The target was a glutaredoxin from Actinomycetes.

Target sequence: MNTSQSSEASLETGVRPSPSVTLLVTTGCQYCEDALAELSARADLGELELEVVFVESAYGRTLQTTHRPGMFPLVLLEGQRFSVGRLPRRKLDRTLARRAAR

Starting nanobody, numbered sequentially along the chain: QVQLQESGGGLVQPGGSLRLSCAASGFAINKYQTYWVRQAPEKGLEWVSTITSKRGRTYYKDSVKGRFTVSRDNAKNTLYLQMNSLKPEDAAQYYCARNSYGSNNFFYRGQGTQVTVSS

Here is the predicted structure of the unmutated complex.
Amino acid sequence: MNTSQSSEASLETGVRPSPSVTLLVTTGCQYCEDALAELSARADLGELELEVVFVESAYGRTLQTTHRPGMFPLVLLEGQRFSVGRLPRRKLDRTLARRAAR
Amino acid sequence: QVQLQESGGGLVQPGGSLRLSCAASGFAINKYQTYWVRQAPEKGLEWVSTITSKRGRTYYKDSVKGRFTVSRDNAKNTLYLQMNSLKPEDAAQYYCARNSYGSNNFFYRGQGTQVTVSS
Repeated sequence: MNTSQSSEASLETGVRPSPSVTLLVTTGCQYCEDALAELSARADLGELELEVVFVESAYGRTLQTTHRPGMFPLVLLEGQRFSVGRLPRRKLDRTLARRAAR
Repeated sequence: QVQLQESGGGLVQPGGSLRLSCAASGFAINKYQTYWVRQAPEKGLEWVSTITSKRGRTYYKDSVKGRFTVSRDNAKNTLYLQMNSLKPEDAAQYYCARNSYGSNNFFYRGQGTQVTVSS
């Protein structure tokens, strides 16, 4: 792992960005709760930036119409469809590791 | 320890306003996405509003959009819900919430504050 920076430049720019993850959920959804727990823990460690969107919002309906997930939760990584339903932890690990590498 | 305490509920006439407060401790309010949810006697838990962590983007359930405003004061570590043009269907126990890491818990939340709307 190379050292990308150690100064305040990393505070302002996207040179070392944490990937943006959007989690589309509805209430009463066990897969949503599981994904929320896992993604929240990773966000707390700084591995990603998490935004949780309820399908009952206007933005959530737009995501549902755009991506047509078929089931919940929908996970978007950098705006691209990453998974639906049960969060694929191993796929997530590999994807985050690849992005952390140059 | 994460704790949330809601206040500001009460009895109001239709068309009236209330401002709910949520004092948070054990975490910084702007580090986590936080929510307002509510529960009426005949319904399960219903999502009302969200404010995101760093950017502070806000989202609302369609039936409250334009009437409710979520905000926060990071210095006071407090989340707010300004509720205008209240309707009888808004009557509920209101909770502020933060994501929980436990698999059986969707949210940390407080005891709630009751909003009653009567003619």

None of these binders was made or tested, so every structure and binding effect here is a prediction.

## Variant 1: Y35W, N99W and F106M

In the nanobody, Y35 rested against the target's F54, N99 against its L36, and F106 against its E33 and L36. As a result of Y35W, N99W and F106M, predicted affinity decreased. The variant could not be placed reliably on the target. Two tryptophans may have crowded the interface, but no single swap could be blamed.

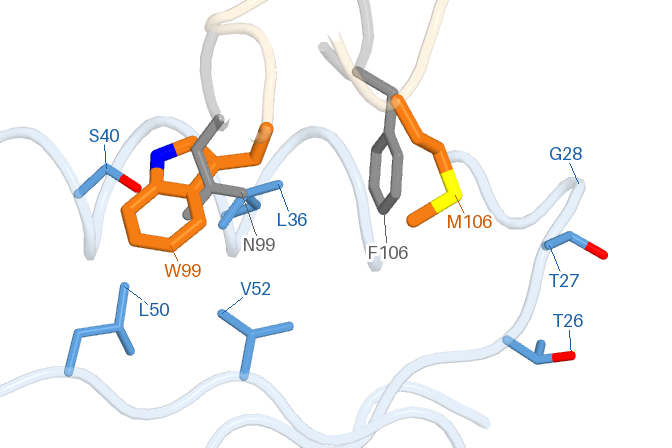
N99W and F106M near target L36, S40 and V52, with old side chains gray, new ones orange and target residues blue. Throughout, dashed lines are the polar contacts of just the one model drawn; the discussion ignores those that don't recur across predictions.

## Variant 2: F106R

F106R replaced the CDR3 ring that lay against target E33 and L36. Its predicted effect on binding, judged against the parent sequence, was a reduction. No dependable pose emerged, and a charged arginine probably made a poor substitute for a hydrophobic ring beside leucine.

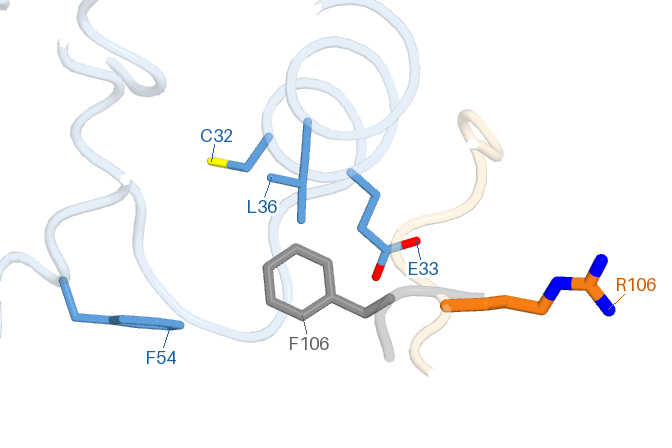
F106R laid onto the parent's pose, with target C32, E33, L36 and F54.

## Variant 3: Y32W, Y59K and G102L

Binder Y32 hydrogen-bonded to target D44, and binder G102 grazed target A37. Binder Y59 hydrogen-bonded to target E51 and leaned on both it and the target's own Y59. Carrying Y32W, Y59K and G102L, the modelled complex appeared less stable than the parent. Its geometry was uncertain, leaving the cause unresolved.

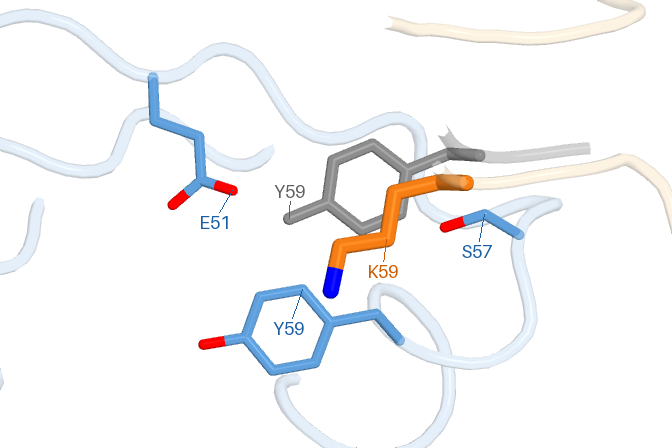
Binder Y59K beside target E51, S57 and Y59.

## Variant 4: K31R, N99I and Y101D

Binder K31 had no steady partner, while N99 touched target L36. Binder Y101 lay along the target helix at S40, A41 and D44, hydrogen-bonding to D44. Basically, K31R, N99I and Y101D pushed predicted binding downward. The pose was unreliable. Placing aspartate near the acidic D44 was one plausible problem, though that swap was not isolated.

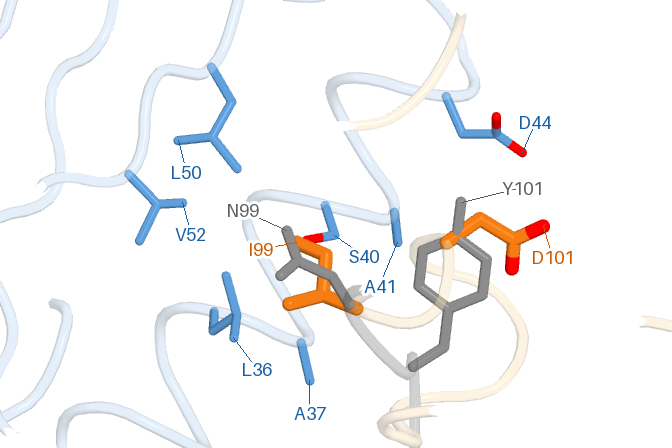
N99I and Y101D laid onto the parent's pose, with target L36, S40, A41 and D44.

## Variant 5: Q33I

Q33, in CDR1, sat against target V52 and hydrogen-bonded to its backbone. As a result of Q33I, computed affinity fell. The nanobody found no clear placement, perhaps because isoleucine's side chain cannot hydrogen-bond to the target strand.

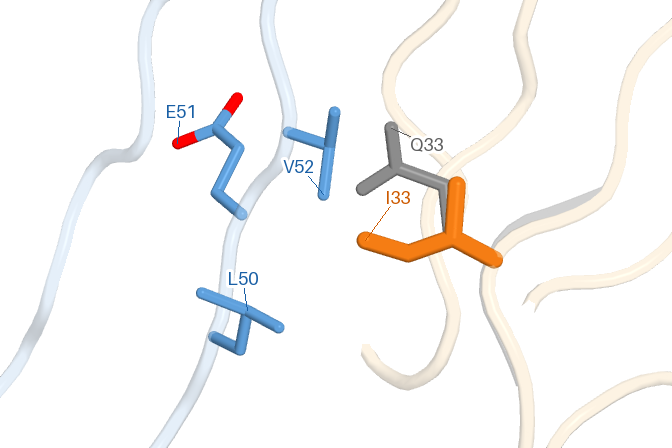
Q33I laid onto the parent's pose, with target L50, E51 and V52.

## Variant 6: G102S

G102S added a small polar side chain to a CDR3 glycine that only brushed target A37. The predicted effect on binding was a large improvement, and this variant became the parent sequence.

Serine itself still hardly reached A37, but its neighbors gained contacts. Binder S103 formed a backbone hydrogen bond with target Q30 and settled against D34, while binder F106 reached target V25. Serine is less flexible than glycine, so it may have steadied the loop in a useful shape.

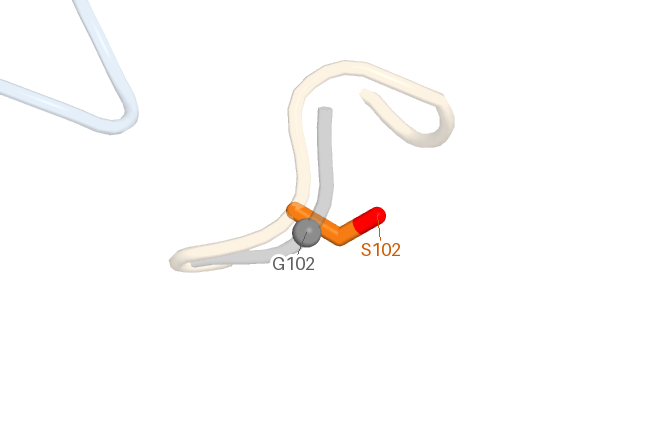
G102S, with no target residue close enough to be drawn.

## Variant 7: S103G

Binder S103 now touched target D34 and made the backbone hydrogen bond with Q30. Carrying S103G, the modelled complex appeared far less stable than the parent. It lacked a trustworthy pose. In this particular sequence, glycine may have let the loop move too freely.

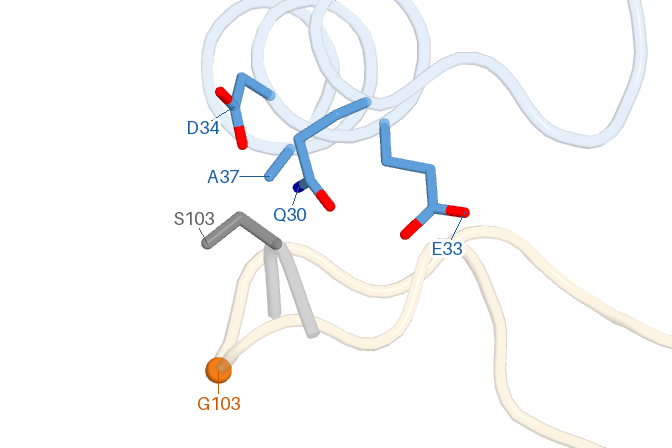
S103G laid onto the parent's pose, with target Q30, E33, D34 and A37.

## Variant 8: S102D

Binder S102 made only glancing contact with target A37. Basically, S102D pushed predicted binding sharply downward. No convincing pose remained, possibly because a negative charge was unwelcome near a target helix bearing E33 and D34.

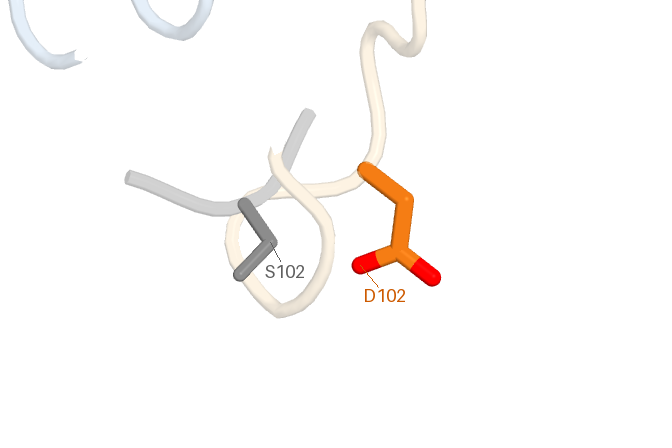
S102D laid onto the parent's pose, with no target residue near enough to show.

## Variant 9: N105S

N105S shortened a CDR3 residue that skimmed target E33. After the swap, predicted affinity roughly held, and the parent sequence was kept. Serine touched E33 just as lightly, suggesting that neither side chain contributed much.

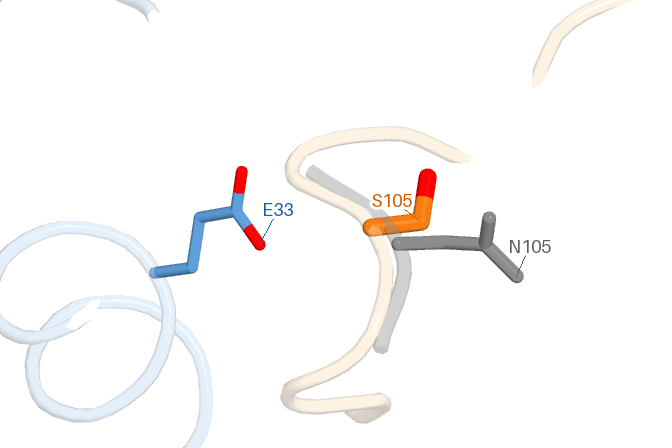
N105S beside target E33.

## Variant 10: N99H

N99H put a ring where the binder's asparagine met target L36. Judged against the parent sequence, the computed effect on binding was a reduction. Histidine touched both L36 and S40 of the target, but binder F107 lost its contact with target F54. The bulkier residue may have gained locally while disturbing the rest of the loop.

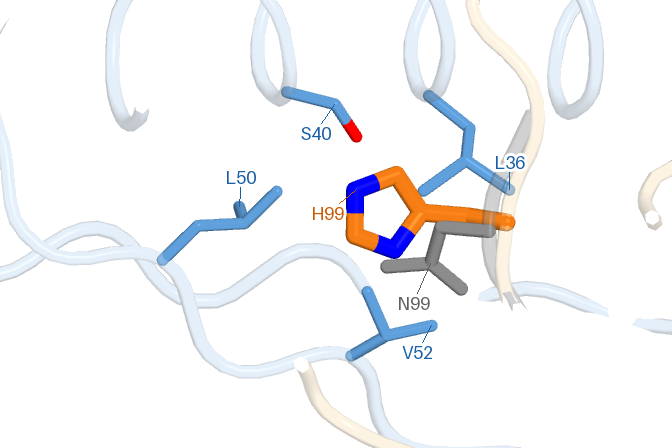
N99H among target L36, S40, L50 and V52.

## Variant 11: S103F

S103F placed a large aromatic group where the binder's serine engaged target Q30 and D34. With this swap, the predicted complex appeared much less stable than the parent. Phenylalanine made no lasting contact, and binder F106 lost target V25. The ring probably did not fit where serine had.

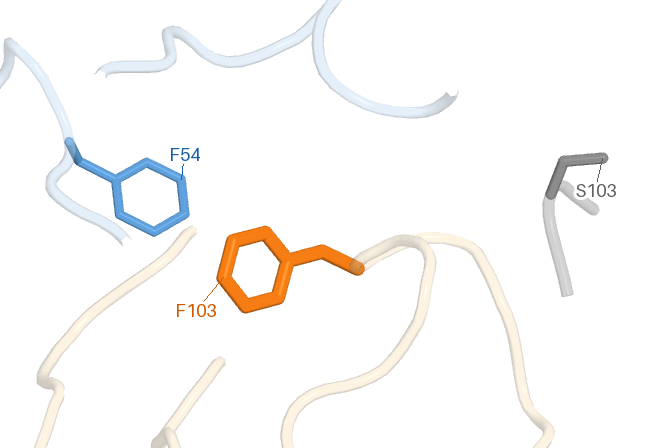
S103F with target F54, the old binder laid onto the new pose.

## Variant 12: N99P

Binder N99, near the start of CDR3, rested on target L36. N99P pushed predicted binding steeply downward. The variant had no well-defined pose. Proline restricts the backbone and lacks asparagine's polar amide, and either difference could have mattered.

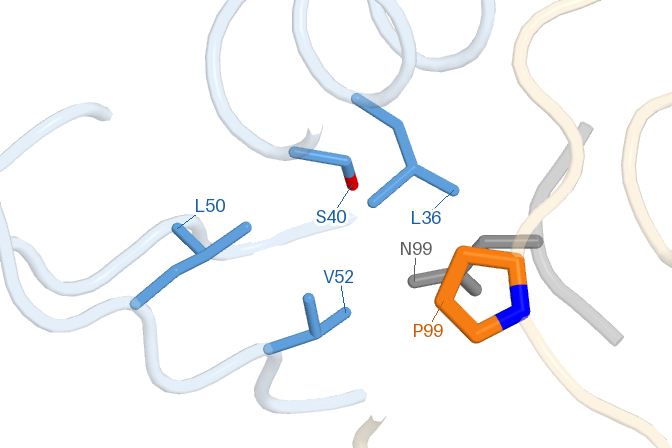
N99P near target L36, S40, L50 and V52.

## Variant 13: Y32T

Binder Y32 lay against target D44 and hydrogen-bonded to it. As a result of Y32T, predicted affinity increased, and the swap joined G102S in the parent sequence.

Threonine had no steady contact with the target, and binder Y101 also lost touch with target A41. The contacts therefore did not explain the gain, though the tyrosine's hydrogen bond was evidently dispensable.

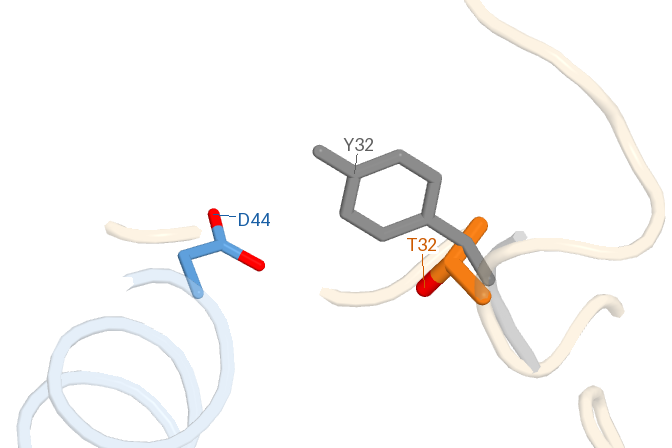
Y32T beside target D44.

## Variant 14: Y101V, N104R and F107V

In CDR3, Y101 touched target S40 and hydrogen-bonded to D44, N104 grazed target E33, and F107 leaned on target F54. The predicted effect of Y101V, N104R and F107V on binding was a large reduction.

The nanobody shifted, neither valine held a contact, and R104 only brushed target Q30. Binder S103 lost its bond to Q30, and binder F106 left target V25 and C32. Removing two aromatic rings was a likely cause, although the arginine could also have contributed.

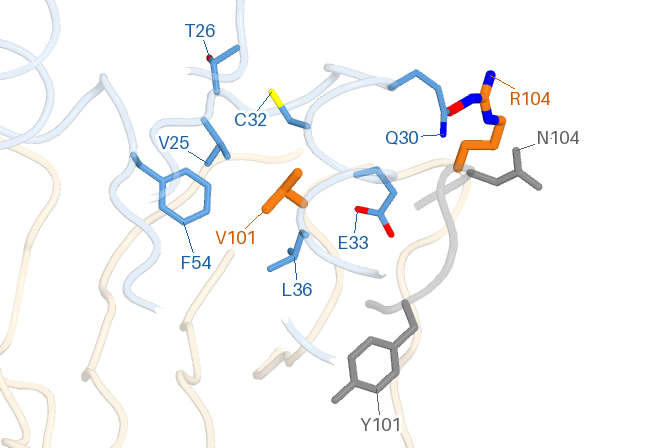
Y101V and N104R with target Q30, E33, L36 and F54, the old binder laid onto the new pose.

## Variant 15: S103G

S103G again removed the binder serine that met target Q30 and D34, this time with Y32T present. Carrying it, the modelled complex appeared about as stable as the parent, which was kept.

Glycine lost the D34 contact but retained the backbone hydrogen bond with Q30, which needs no side chain. The same swap had been very costly before Y32T, so the need for serine seemed to depend on the surrounding sequence.

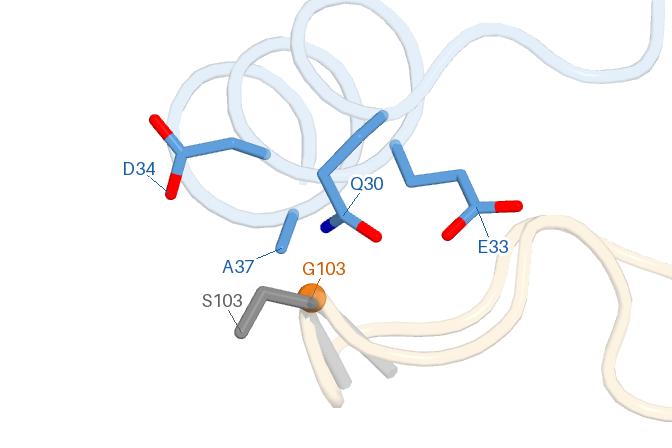
S103G beside target Q30, E33, D34 and A37.

## Variant 16: Q33V, Y35W and F106Y

Binder Q33 touched target E51 and bonded to the V52 backbone, while binder Y35 met target F54. Binder F106 nestled among target V25, C32, E33, L36 and F54. Together, Q33V, Y35W and F106Y pushed predicted binding far downward. No reliable pose was found. A lost hydrogen bond, extra bulk or a hydroxyl in a mostly hydrophobic site could each have played a part.

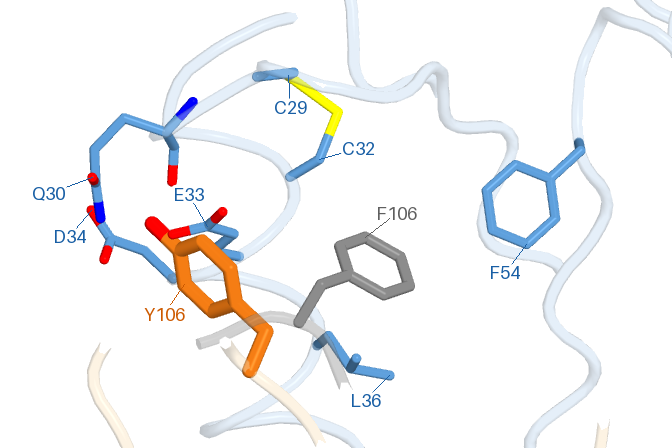
F106Y laid onto the parent's pose, with target C32, E33, L36 and F54.

## Variant 17: T34M, S103G and N105S

Binder T34 had no consistent target contact, S103 engaged target Q30 and D34, and binder N105 skimmed target E33. As a result of T34M, S103G and N105S, predicted affinity increased, and all three were kept.

M34 made no steady contact either. G103 lightly touched target E33, D34 and A37, and binder S105 still grazed E33, so the contacts offered no clear explanation. S103G and N105S had each been neutral in an earlier variant, but T34M was never tried alone and could not be given the credit.

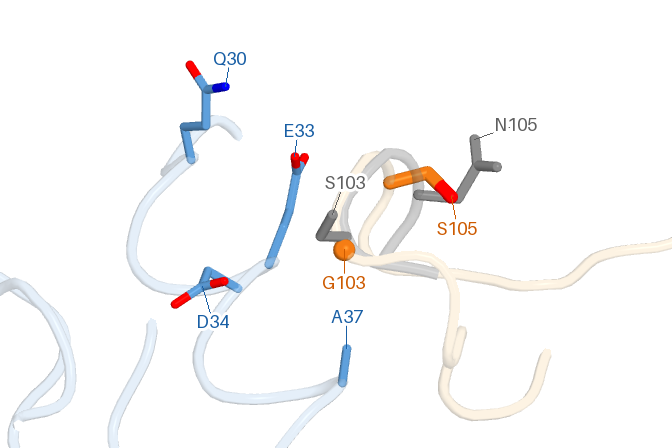
S103G and N105S near target Q30, E33, D34 and A37.

## What this target wants

The best design carried Y32T, T34M, G102S, S103G and N105S, and was predicted to bind far better than the starting nanobody.

Final sequence: QVQLQESGGGLVQPGGSLRLSCAASGFAINKTQMYWVRQAPEKGLEWVSTITSKRGRTYYKDSVKGRFTVSRDNAKNTLYLQMNSLKPEDAAQYYCARNSYSGNSFFYRGQGTQVTVSS

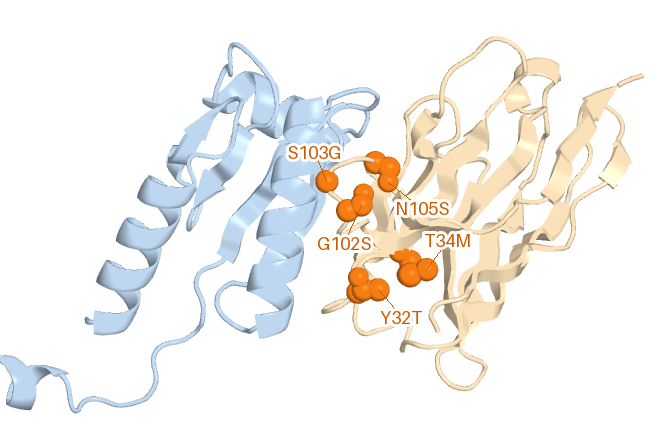
The final complex, with the target pale blue, the binder pale orange and side chains that differ from the start as orange spheres.

The predictions favored an aromatic core. Binder F106 sat among target V25, C32, E33, L36, V52 and F54, while binder Y35, W47 and F107 also gathered around F54. Along the target helix, binder Y101 hydrogen-bonded to D44, and the compact, polar N99 touched L36 and bonded to S40.

Polar partners surrounded that core. Binder Q33 bonded to the target's V52 backbone, and binder Y59 to its E51. Binder K54, R57 and D62 formed salt bridges with target E49, E51 and R61, respectively, although those three positions were never varied.

The predicted gains came from positions outside the core, with serine favored at binder position 102, threonine at 32, and small residues at 103 and 105 alongside M34. The predictions argued against arginine at 106, aspartate at 102, a bulky ring at 103, histidine or proline at 99, and a hydrophobic replacement for Q33. Overall, they favored keeping the central rings and their polar supports intact, with small, uncharged side chains where CDR3 passes the target's E33 and D34.